# Point mutations in a minibinder against a bacterial four-helix bundle protein

Target sequence: MFIAYEIAKELIVSLRPIVPAIKRHDADLADQLRRAAQSVLLNLGEGKKFANGNRRKHYEIAQGSANEVKAALDAAEAWGWLEVRGAEWALVDRLLAVLWKLTHAPSIQQLAPRKRP

Starting minibinder sequence: SVEELEKLVKKLIKLPPKEVYLKILKELKKFAKEEYKKGKITEKELKEMVSKSDKVAEEAKKSDKYTEELKKAEADLYDLIDKLIEKLSQ

Here is the predicted structure of the unmutated complex.
Amino acid sequence: MFIAYEIAKELIVSLRPIVPAIKRHDADLADQLRRAAQSVLLNLGEGKKFANGNRRKHYEIAQGSANEVKAALDAAEAWGWLEVRGAEWALVDRLLAVLWKLTHAPSIQQLAPRKRP
Amino acid sequence: SVEELEKLVKKLIKLPPKEVYLKILKELKKFAKEEYKKGKITEKELKEMVSKSDKVAEEAKKSDKYTEELKKAEADLYDLIDKLIEKLSQ
């Protein structure tokens, strides 16, 4: 089990009703949201296969895609296309927090320096 | 068993109501105590699981919102759990 990957799967499940709700108003934004959410999952799966800088690069792509998911949700909410916040908001925030851990070493000001991989 | 740990984590990921969420965190601590008694994890790993689970519970109790403090505490707990799943799966 890879917890970030499982969270990304739950995010996609939570977006099932959201993507159609957005599509009624803006098909391009709905498609962007769907693609971004899928990109998170695919890059987490691909990055897990590596043990070097390629791992981090894929995780950074996943992080960028998760930020795009949040931005698409922000846009849809700002347009008034989303009635009530559901699990998708907490799931994307949780995913971003986990992705931060995957893409960053502990802060040097908190610990003696431990070199990045 | 590692399957029990995986089931608990999958429940946490689904964002259950706070009362259920806090119960699952207690079950994580119970799981860690049992694995330590079986010699499957170290005393350090047990203490980390208890500490990180307690920190998540503490932050969840302070607010109904998904605060920055709660996010960080969850990420720390999940990082530890990922490592334990890998270890227990041999």

The target was a bacterial four-helix bundle protein, and the binder was a helical design of 90 residues. The site consisted mainly of the target's N-terminal segment, from M1 to E10, and a helical stretch from A87 to K101. It combined nonpolar side chains, including I3, I7, A90 and V98, with charged ones, including E10, D93, R94 and K101. The starting binder met this surface with helices 1 and 4 and the loop residues L15 and Y66.

All structures and effects on binding described here were computed, not measured. Each variant was made from the best design at that point, called the parent, and compared with it.

## K71→F and K72→M

Two adjacent lysines in binder helix 4 were replaced together, K71→F and K72→M, and the calculation favored the variant over the starting design. Binder K71 had formed a salt bridge with target D93. F71 gave up that charge pair but still lay against D93, and it also reached target A90 and R94. Binder K72 had made no persistent contact, whereas M72 rested on target A97 and W100. Nearby, binder Y66 exchanged target D93 and R94 for A90.

The added nonpolar packing probably outweighed the lost salt bridge, although the gain could not be assigned to either mutation alone. Both were carried forward.

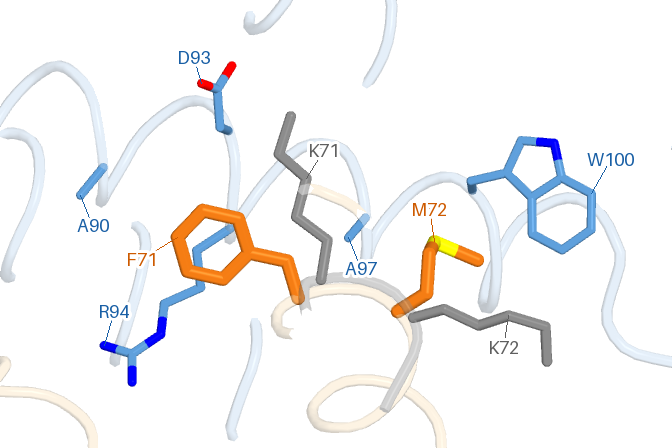
K71→F and K72→M with target A90, D93, R94, A97 and W100; old side chains are gray, new ones orange and target residues blue. Here and below, any dashes link polar atoms that lie close in one sampled model; the description keeps to bonds found in a majority of the models.

## P16→E

The binder loop mutation P16→E was strongly disfavored. Neither proline nor glutamate made a lasting contact with the target, but the interface changed elsewhere. Binder L12 lost its backbone hydrogen bond to target R94, and binder Y66 and F71 both left target A90. New contacts, including a hydrogen bond from binder E6 to the backbone of target M1, did not compensate. Because proline restricts the backbone, P16 may have held the loop after helix 1 in a shape that suited the site. It was retained.

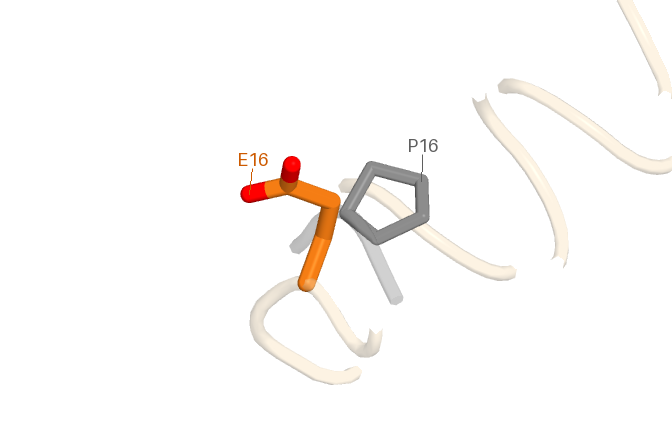
P16→E, with no target residue near enough to be drawn.

## L12→F

In binder helix 1, L12→F was favored by the calculation. L12 had hydrogen-bonded through its backbone to target R94, while F12 only grazed that residue. The other changes were in binder helix 4, where M72 gained contact with target K101, Y78 gained target V98, and D79 lost target K101.

The direct contacts of position 12 did not explain the improvement. The larger side chain may have adjusted how the binder's helices sat against each other. F12 joined F71 and M72 in the parent.

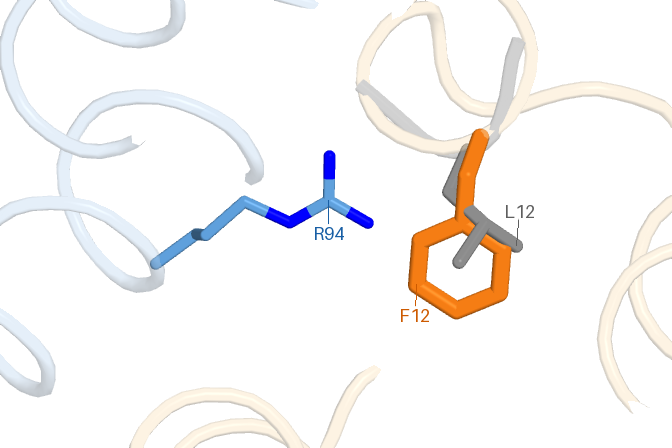
L12→F beside target R94.

## Y78→F

The calculation favored Y78→F, which removed a hydroxyl group from binder helix 4. In the parent, Y78 lay against target I3, I7 and V98 and formed a hydrogen bond with target R94. F78 kept the nonpolar contacts and packed against R94 in place of the hydrogen bond.

A hydroxyl is costly to take out of water, and among these aliphatic side chains its hydrogen bond may not have repaid that cost. The plain aromatic ring appeared to suit the patch better, and the variant became the parent.

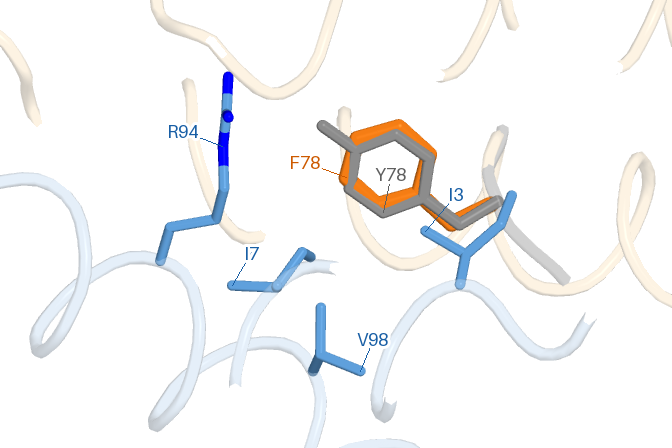
Y78→F among target I3, I7, R94 and V98.

## K14→F

K14→F, at the end of binder helix 1, was disfavored by a wide margin. The lysine had both packed against target E10 and formed a salt bridge with it. Phenylalanine still touched E10 but offered no charge to pair with the carboxylate. Binder M72 also lost target K101, while the backbone of binder F12 gained a hydrogen bond to target R94. The likeliest cause was the exchange of a complementary charge for a nonpolar ring, and the parent kept K14.

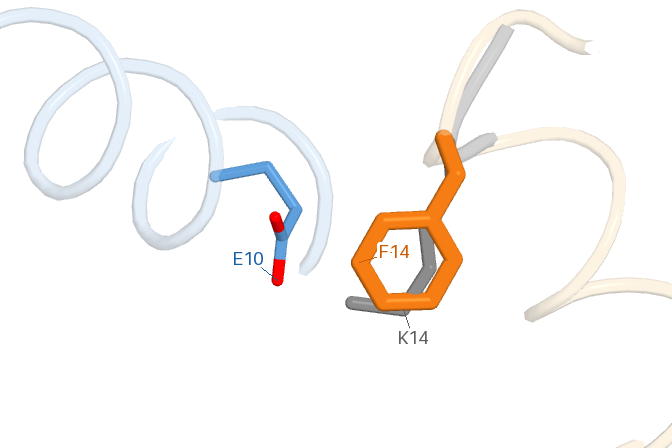
K14→F next to target E10.

## M72→F

An aromatic replacement in binder helix 4, M72→F, was strongly disfavored. Methionine had spanned target A97, W100 and K101, whereas phenylalanine contacted only W100. Binder Y66 and F71 lost target A90, with Y66 moving to target D93 and R94, and the salt bridge between binder K14 and target E10 disappeared.

Hydrophobicity alone was apparently insufficient here. A flexible, unbranched side chain could probably follow this surface in a way that a rigid ring could not. M72 stayed.

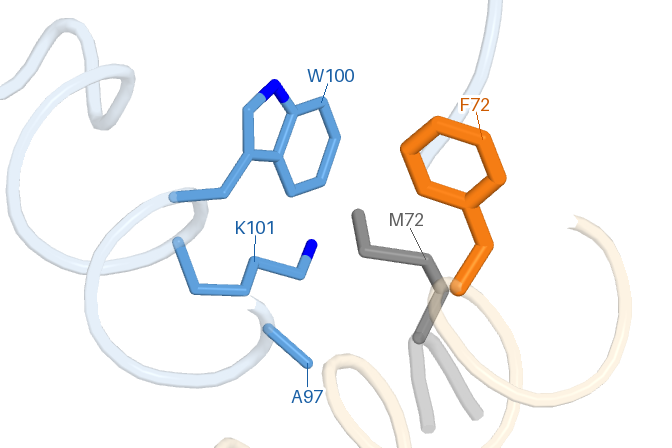
M72→F with target A97, W100 and K101.

## E74→Q and D76→Y

The variant combining E74→Q and D76→Y in binder helix 4 was disfavored. In the parent, binder E74 formed a salt bridge with target R94, and binder D76 formed one with target K101. Q74 made only marginal contact with R94, and Y76 lay against K101 without pairing with its charge. Among other changes, binder M72 and A75 lost target K101, and binder F78 lost target R94.

Removing acidic partners from these basic target residues plausibly caused the decline, but the share of each mutation was unresolved. Neither was kept.

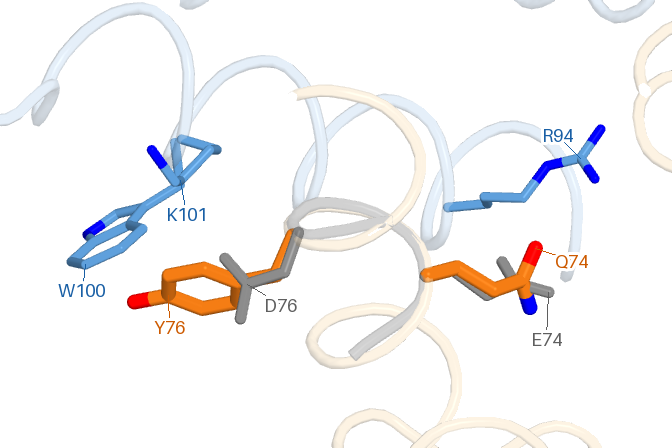
E74→Q and D76→Y with target R94, W100 and K101.

## I13→H and F78→L

I13→H in binder helix 1 was paired with F78→L in helix 4, and the calculation strongly disfavored the result. The variant could not be placed reliably on the target, so its contacts were unknown.

In the parent, I13 lay against target E6, I7 and E10 and made a backbone hydrogen bond to target R94, while F78 covered target I3, I7, R94 and V98. A more polar ring at one position and a smaller side chain at the other could have undermined the packing around target I7, though either change might have sufficed. The parent was unchanged.

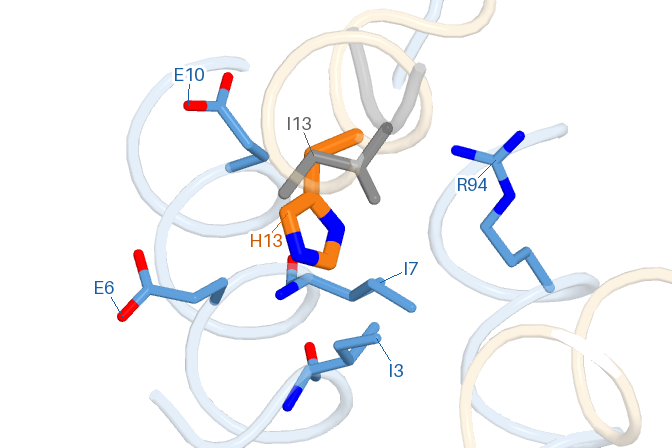
I13→H, with the variant overlaid on the parent's pose, shown with target I3, E6, I7, E10 and R94.

## V9→Y

Enlarging a side chain in binder helix 1 with V9→Y was heavily disfavored. Tyrosine contacted target M1 and I3, just as valine had. Binder K10 lost its contact with target M1, and binder F12 gained the backbone hydrogen bond to target R94. These modest differences did not account for the size of the effect, although a bulky ring may have fitted poorly beside the target's N terminus. V9 was retained.

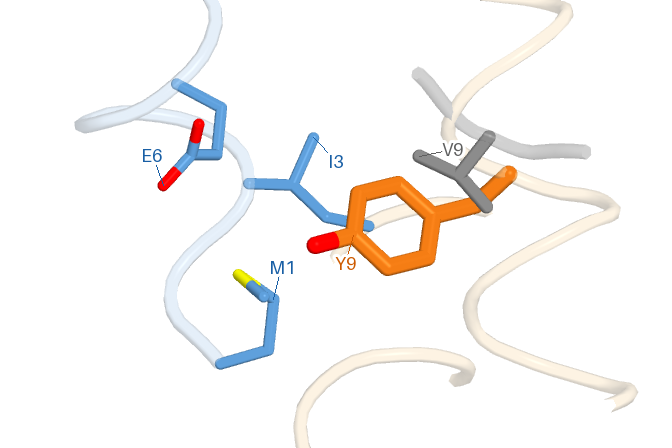
V9→Y with target M1, I3 and E6.

## A60→G

The calculation was essentially indifferent to A60→G in binder helix 3. Neither residue had a persistent contact with the target, and no contacts changed elsewhere. Glycine generally makes a helix less stable, but no such cost was evident in the predicted binding. The mutation was not carried forward.

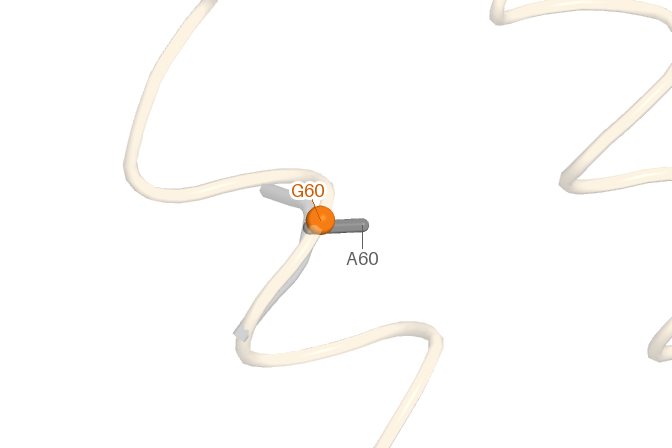
A60→G, with no target residue close enough to appear.

## D82→Y

D82→Y, in binder helix 4, was strongly disfavored. The aspartate had contacted target F2 and I3 and formed a hydrogen bond with the backbone of I3. Tyrosine kept only the contact with F2, and the binder shifted on the target. Binder K14 no longer packed against target E10, and binder M72 lost target W100 and K101.

A short carboxylate is well suited to accepting a hydrogen bond from an exposed backbone amide at the start of a helix. D82 may have helped set the binder's position in this way, and it remained in the parent.

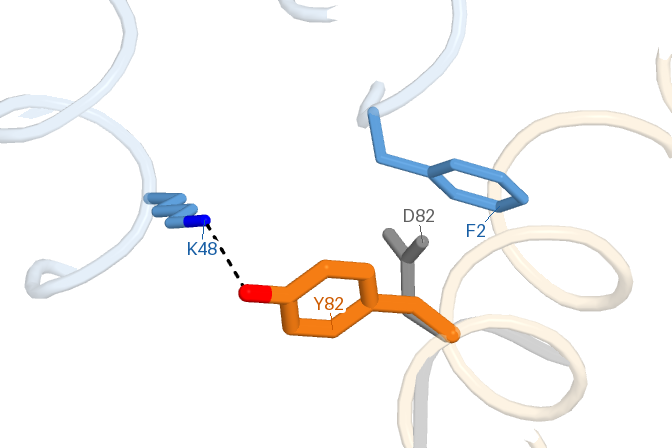
D82→Y, with the parent binder overlaid on the new pose, shown with target F2 and K48.

## E74→Y and D76→E

Together, E74→Y and D76→E in binder helix 4 were disfavored by a large margin. Binder E76 preserved the salt bridge with target K101. Binder Y74 packed against target R94 and hydrogen-bonded to it, but the salt bridge there was gone. Despite some gains elsewhere, binder F71 lost target A90, M72 lost target K101, and F78 lost target R94.

Both paired variants at these positions had removed the charge opposite R94, which suggested that it mattered. A cost from the longer E76 could not be excluded, however, and neither mutation was adopted.

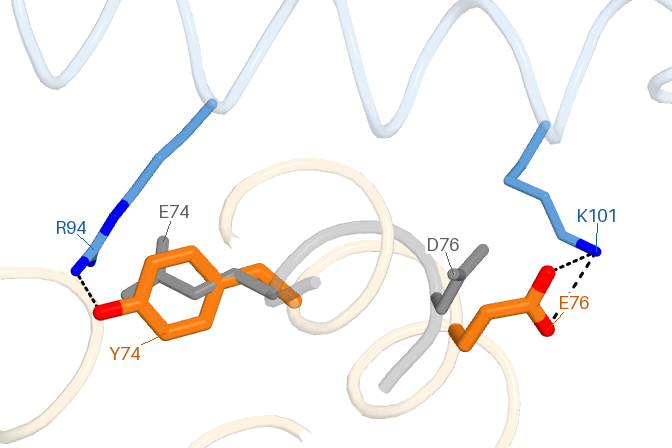
E74→Y and D76→E with target R94 and K101.

## I81→P and I85→P

The calculation strongly disfavored I81→P and I85→P, made together near the end of binder helix 4. In the parent, I81 rested on target I3 and I85 on target M1. No dependable arrangement of the complex was obtained for the variant.

Proline lacks the amide hydrogen needed for helical hydrogen bonding, so two prolines about a turn apart probably disrupted this segment, which also carried binder D82. The result therefore said little about either isoleucine individually. Both isoleucines were kept.

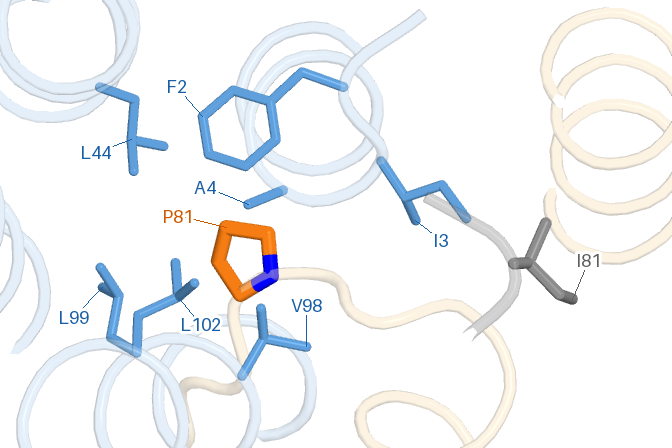
I81→P, with the variant overlaid on the parent's pose, shown with target F2, I3, A4, L44, V98, L99 and L102.

## F12→M

F12→M in binder helix 1 was neither favored nor disfavored to any clear degree. M12 made the backbone hydrogen bond to target R94 that F12 lacked in the parent, and binder E74 added packing against R94. In exchange, binder M72 and A75 lost target K101, and binder F78 lost R94.

Leucine had made the same hydrogen bond yet fared worse than phenylalanine, so that bond did not explain the preferences at this position. F12 remained in the parent.

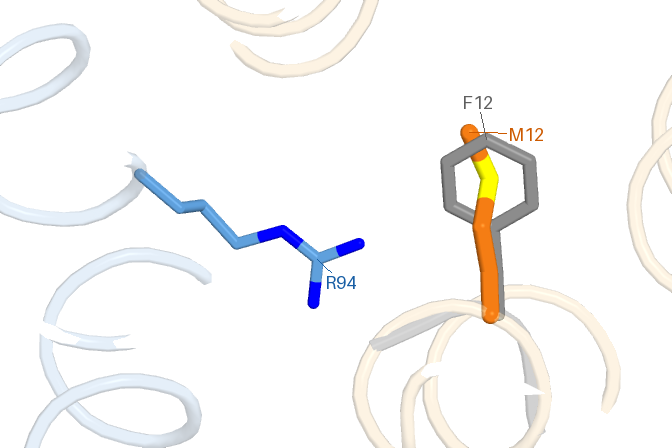
F12→M beside target R94.

## E74→D

Shortening an acidic side chain in binder helix 4 by E74→D was disfavored. D74 still formed a salt bridge with target R94, which also gained hydrogen bonds from binder Y21 and the backbone of binder F12. The contacts thus showed no obvious loss. Glutamate's extra methylene may have allowed a better geometry for the charge pair, implying that reach mattered as well as charge. E74 was retained.

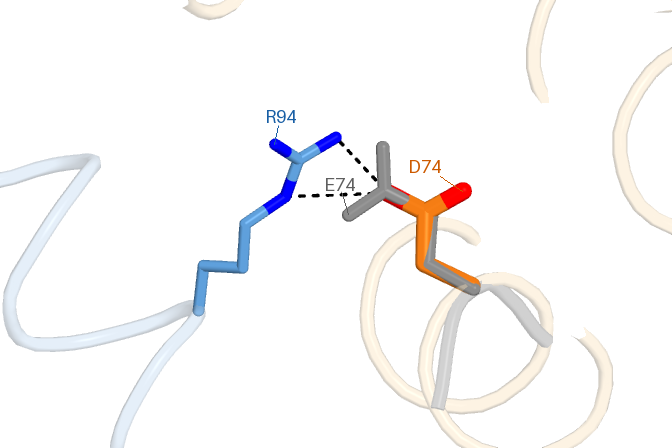
E74→D with target R94.

## L15→K

L15→K, in the loop after binder helix 1, was heavily disfavored by the calculation. Leucine had nestled against target A90, L91 and R94, whereas lysine left these residues and contacted target A87. The salt bridge between binder K14 and target E10 was also lost, as was the contact of binder M72 with target K101.

The mutation introduced a positive charge at a largely nonpolar patch beside an arginine, so lost packing and charge repulsion could both have contributed. The parent kept L15.

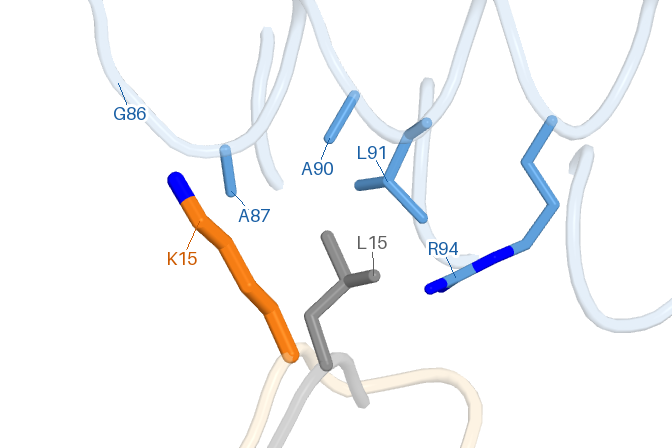
L15→K with target G86, A87, A90, L91 and R94.

## E6→V

The mutation E6→V in binder helix 1 left predicted binding about the same. Valine lay against target M1 as glutamate had, and the rest of the interface was unaltered. This contact seemed to need only some side-chain surface, with no requirement for a negative charge. The mutation was not adopted.

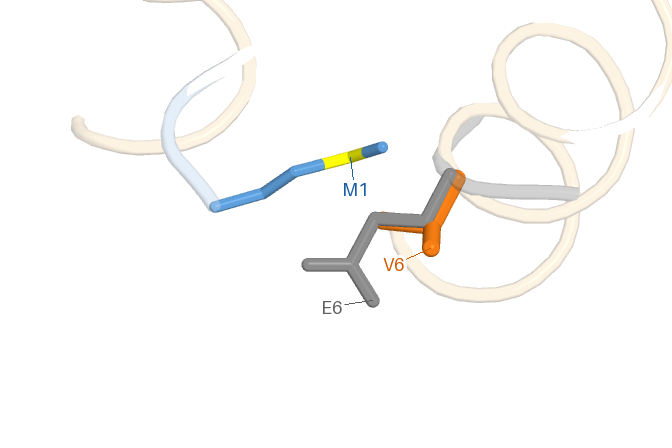
Binder E6→V next to target M1.

## I85→V

The calculation showed no clear preference for or against I85→V in binder helix 4. Isoleucine had packed against target M1, while the shorter valine scarcely reached it. That contact therefore appeared to contribute little, and I85 stayed in the parent.

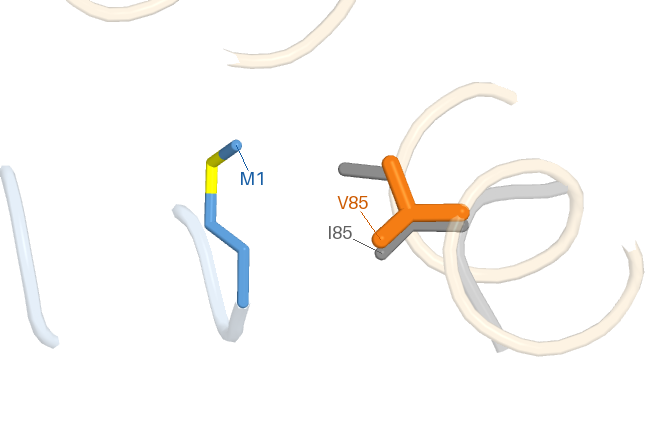
I85→V near target M1.

## K14→Y

At the end of binder helix 1, K14→Y was strongly disfavored. Tyrosine lost both the salt bridge and the packing with target E10, and it only brushed target R94. Binder I13 also lost target I7, and binder M72 lost target K101. New contacts from binder F12 and A75 did not make up the difference.

As with phenylalanine at this position, the result pointed to a need for positive charge opposite E10, although poor tolerance of aromatic bulk would also fit both variants. K14 was retained.

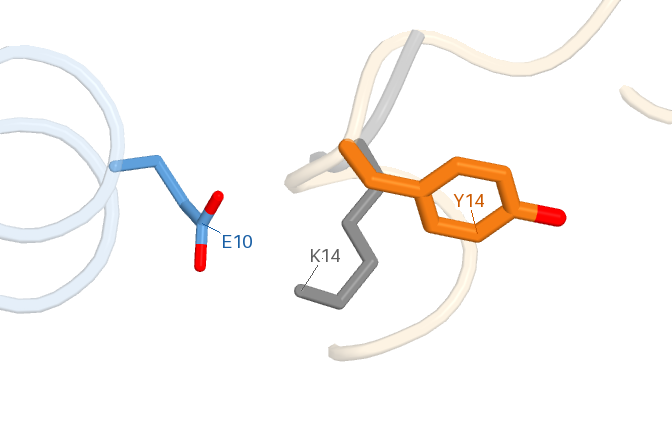
K14→Y with target E10.

## The design with L12→F, K71→F, K72→M and Y78→F

The best design overall carried L12→F, K71→F, K72→M and Y78→F. The calculation strongly favored it over the starting design, and its interface was predicted with confidence.

Final minibinder sequence: SVEELEKLVKKFIKLPPKEVYLKILKELKKFAKEEYKKGKITEKELKEMVSKSDKVAEEAKKSDKYTEELFMAEADLFDLIDKLIEKLSQ

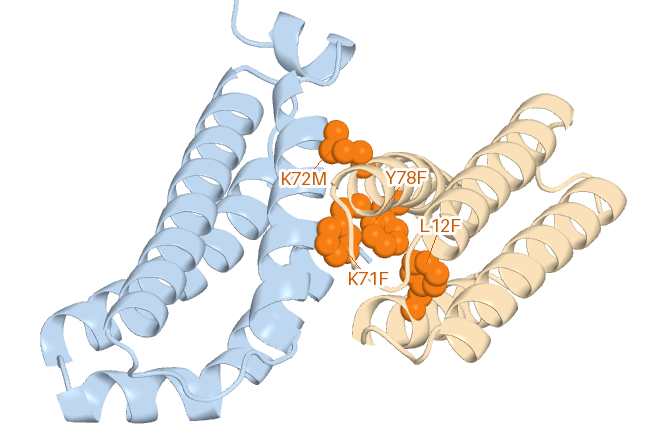
The whole final complex, with the target in pale blue, the binder in pale orange and the side chains that differ from the start as orange spheres.

## What the predictions favored against this target

The predictions favored nonpolar side chains matched in shape to each part of the site. Binder position 78 preferred phenylalanine to tyrosine over target I3, I7 and V98, with binder I13 also covering I7. Position 15 preferred leucine to lysine against target A90 and L91. Binder F71 and M72, favored as a pair, extended the packing along the target helix from A90 to K101. At binder position 12, phenylalanine was preferred to leucine and methionine served about as well, for reasons the contacts left unclear.

Around this packing, the calculation favored keeping specific polar partners: binder K14 opposite target E10, glutamate at binder position 74 opposite target R94, and binder D82 at the backbone of target I3. Binder D76 and E86 also formed salt bridges, with target K101 and K48 respectively, but their individual contributions were not isolated. Binder positions 6, 60 and 85 tolerated valine, glycine and valine, respectively.

The predictions argued against aromatic rings at binder positions 9, 14, 72 and 82, against prolines within helix 4, and against combining H13 with L78. They also disfavored glutamate in place of the binder's loop residue P16, even though that proline made no persistent contact with the target.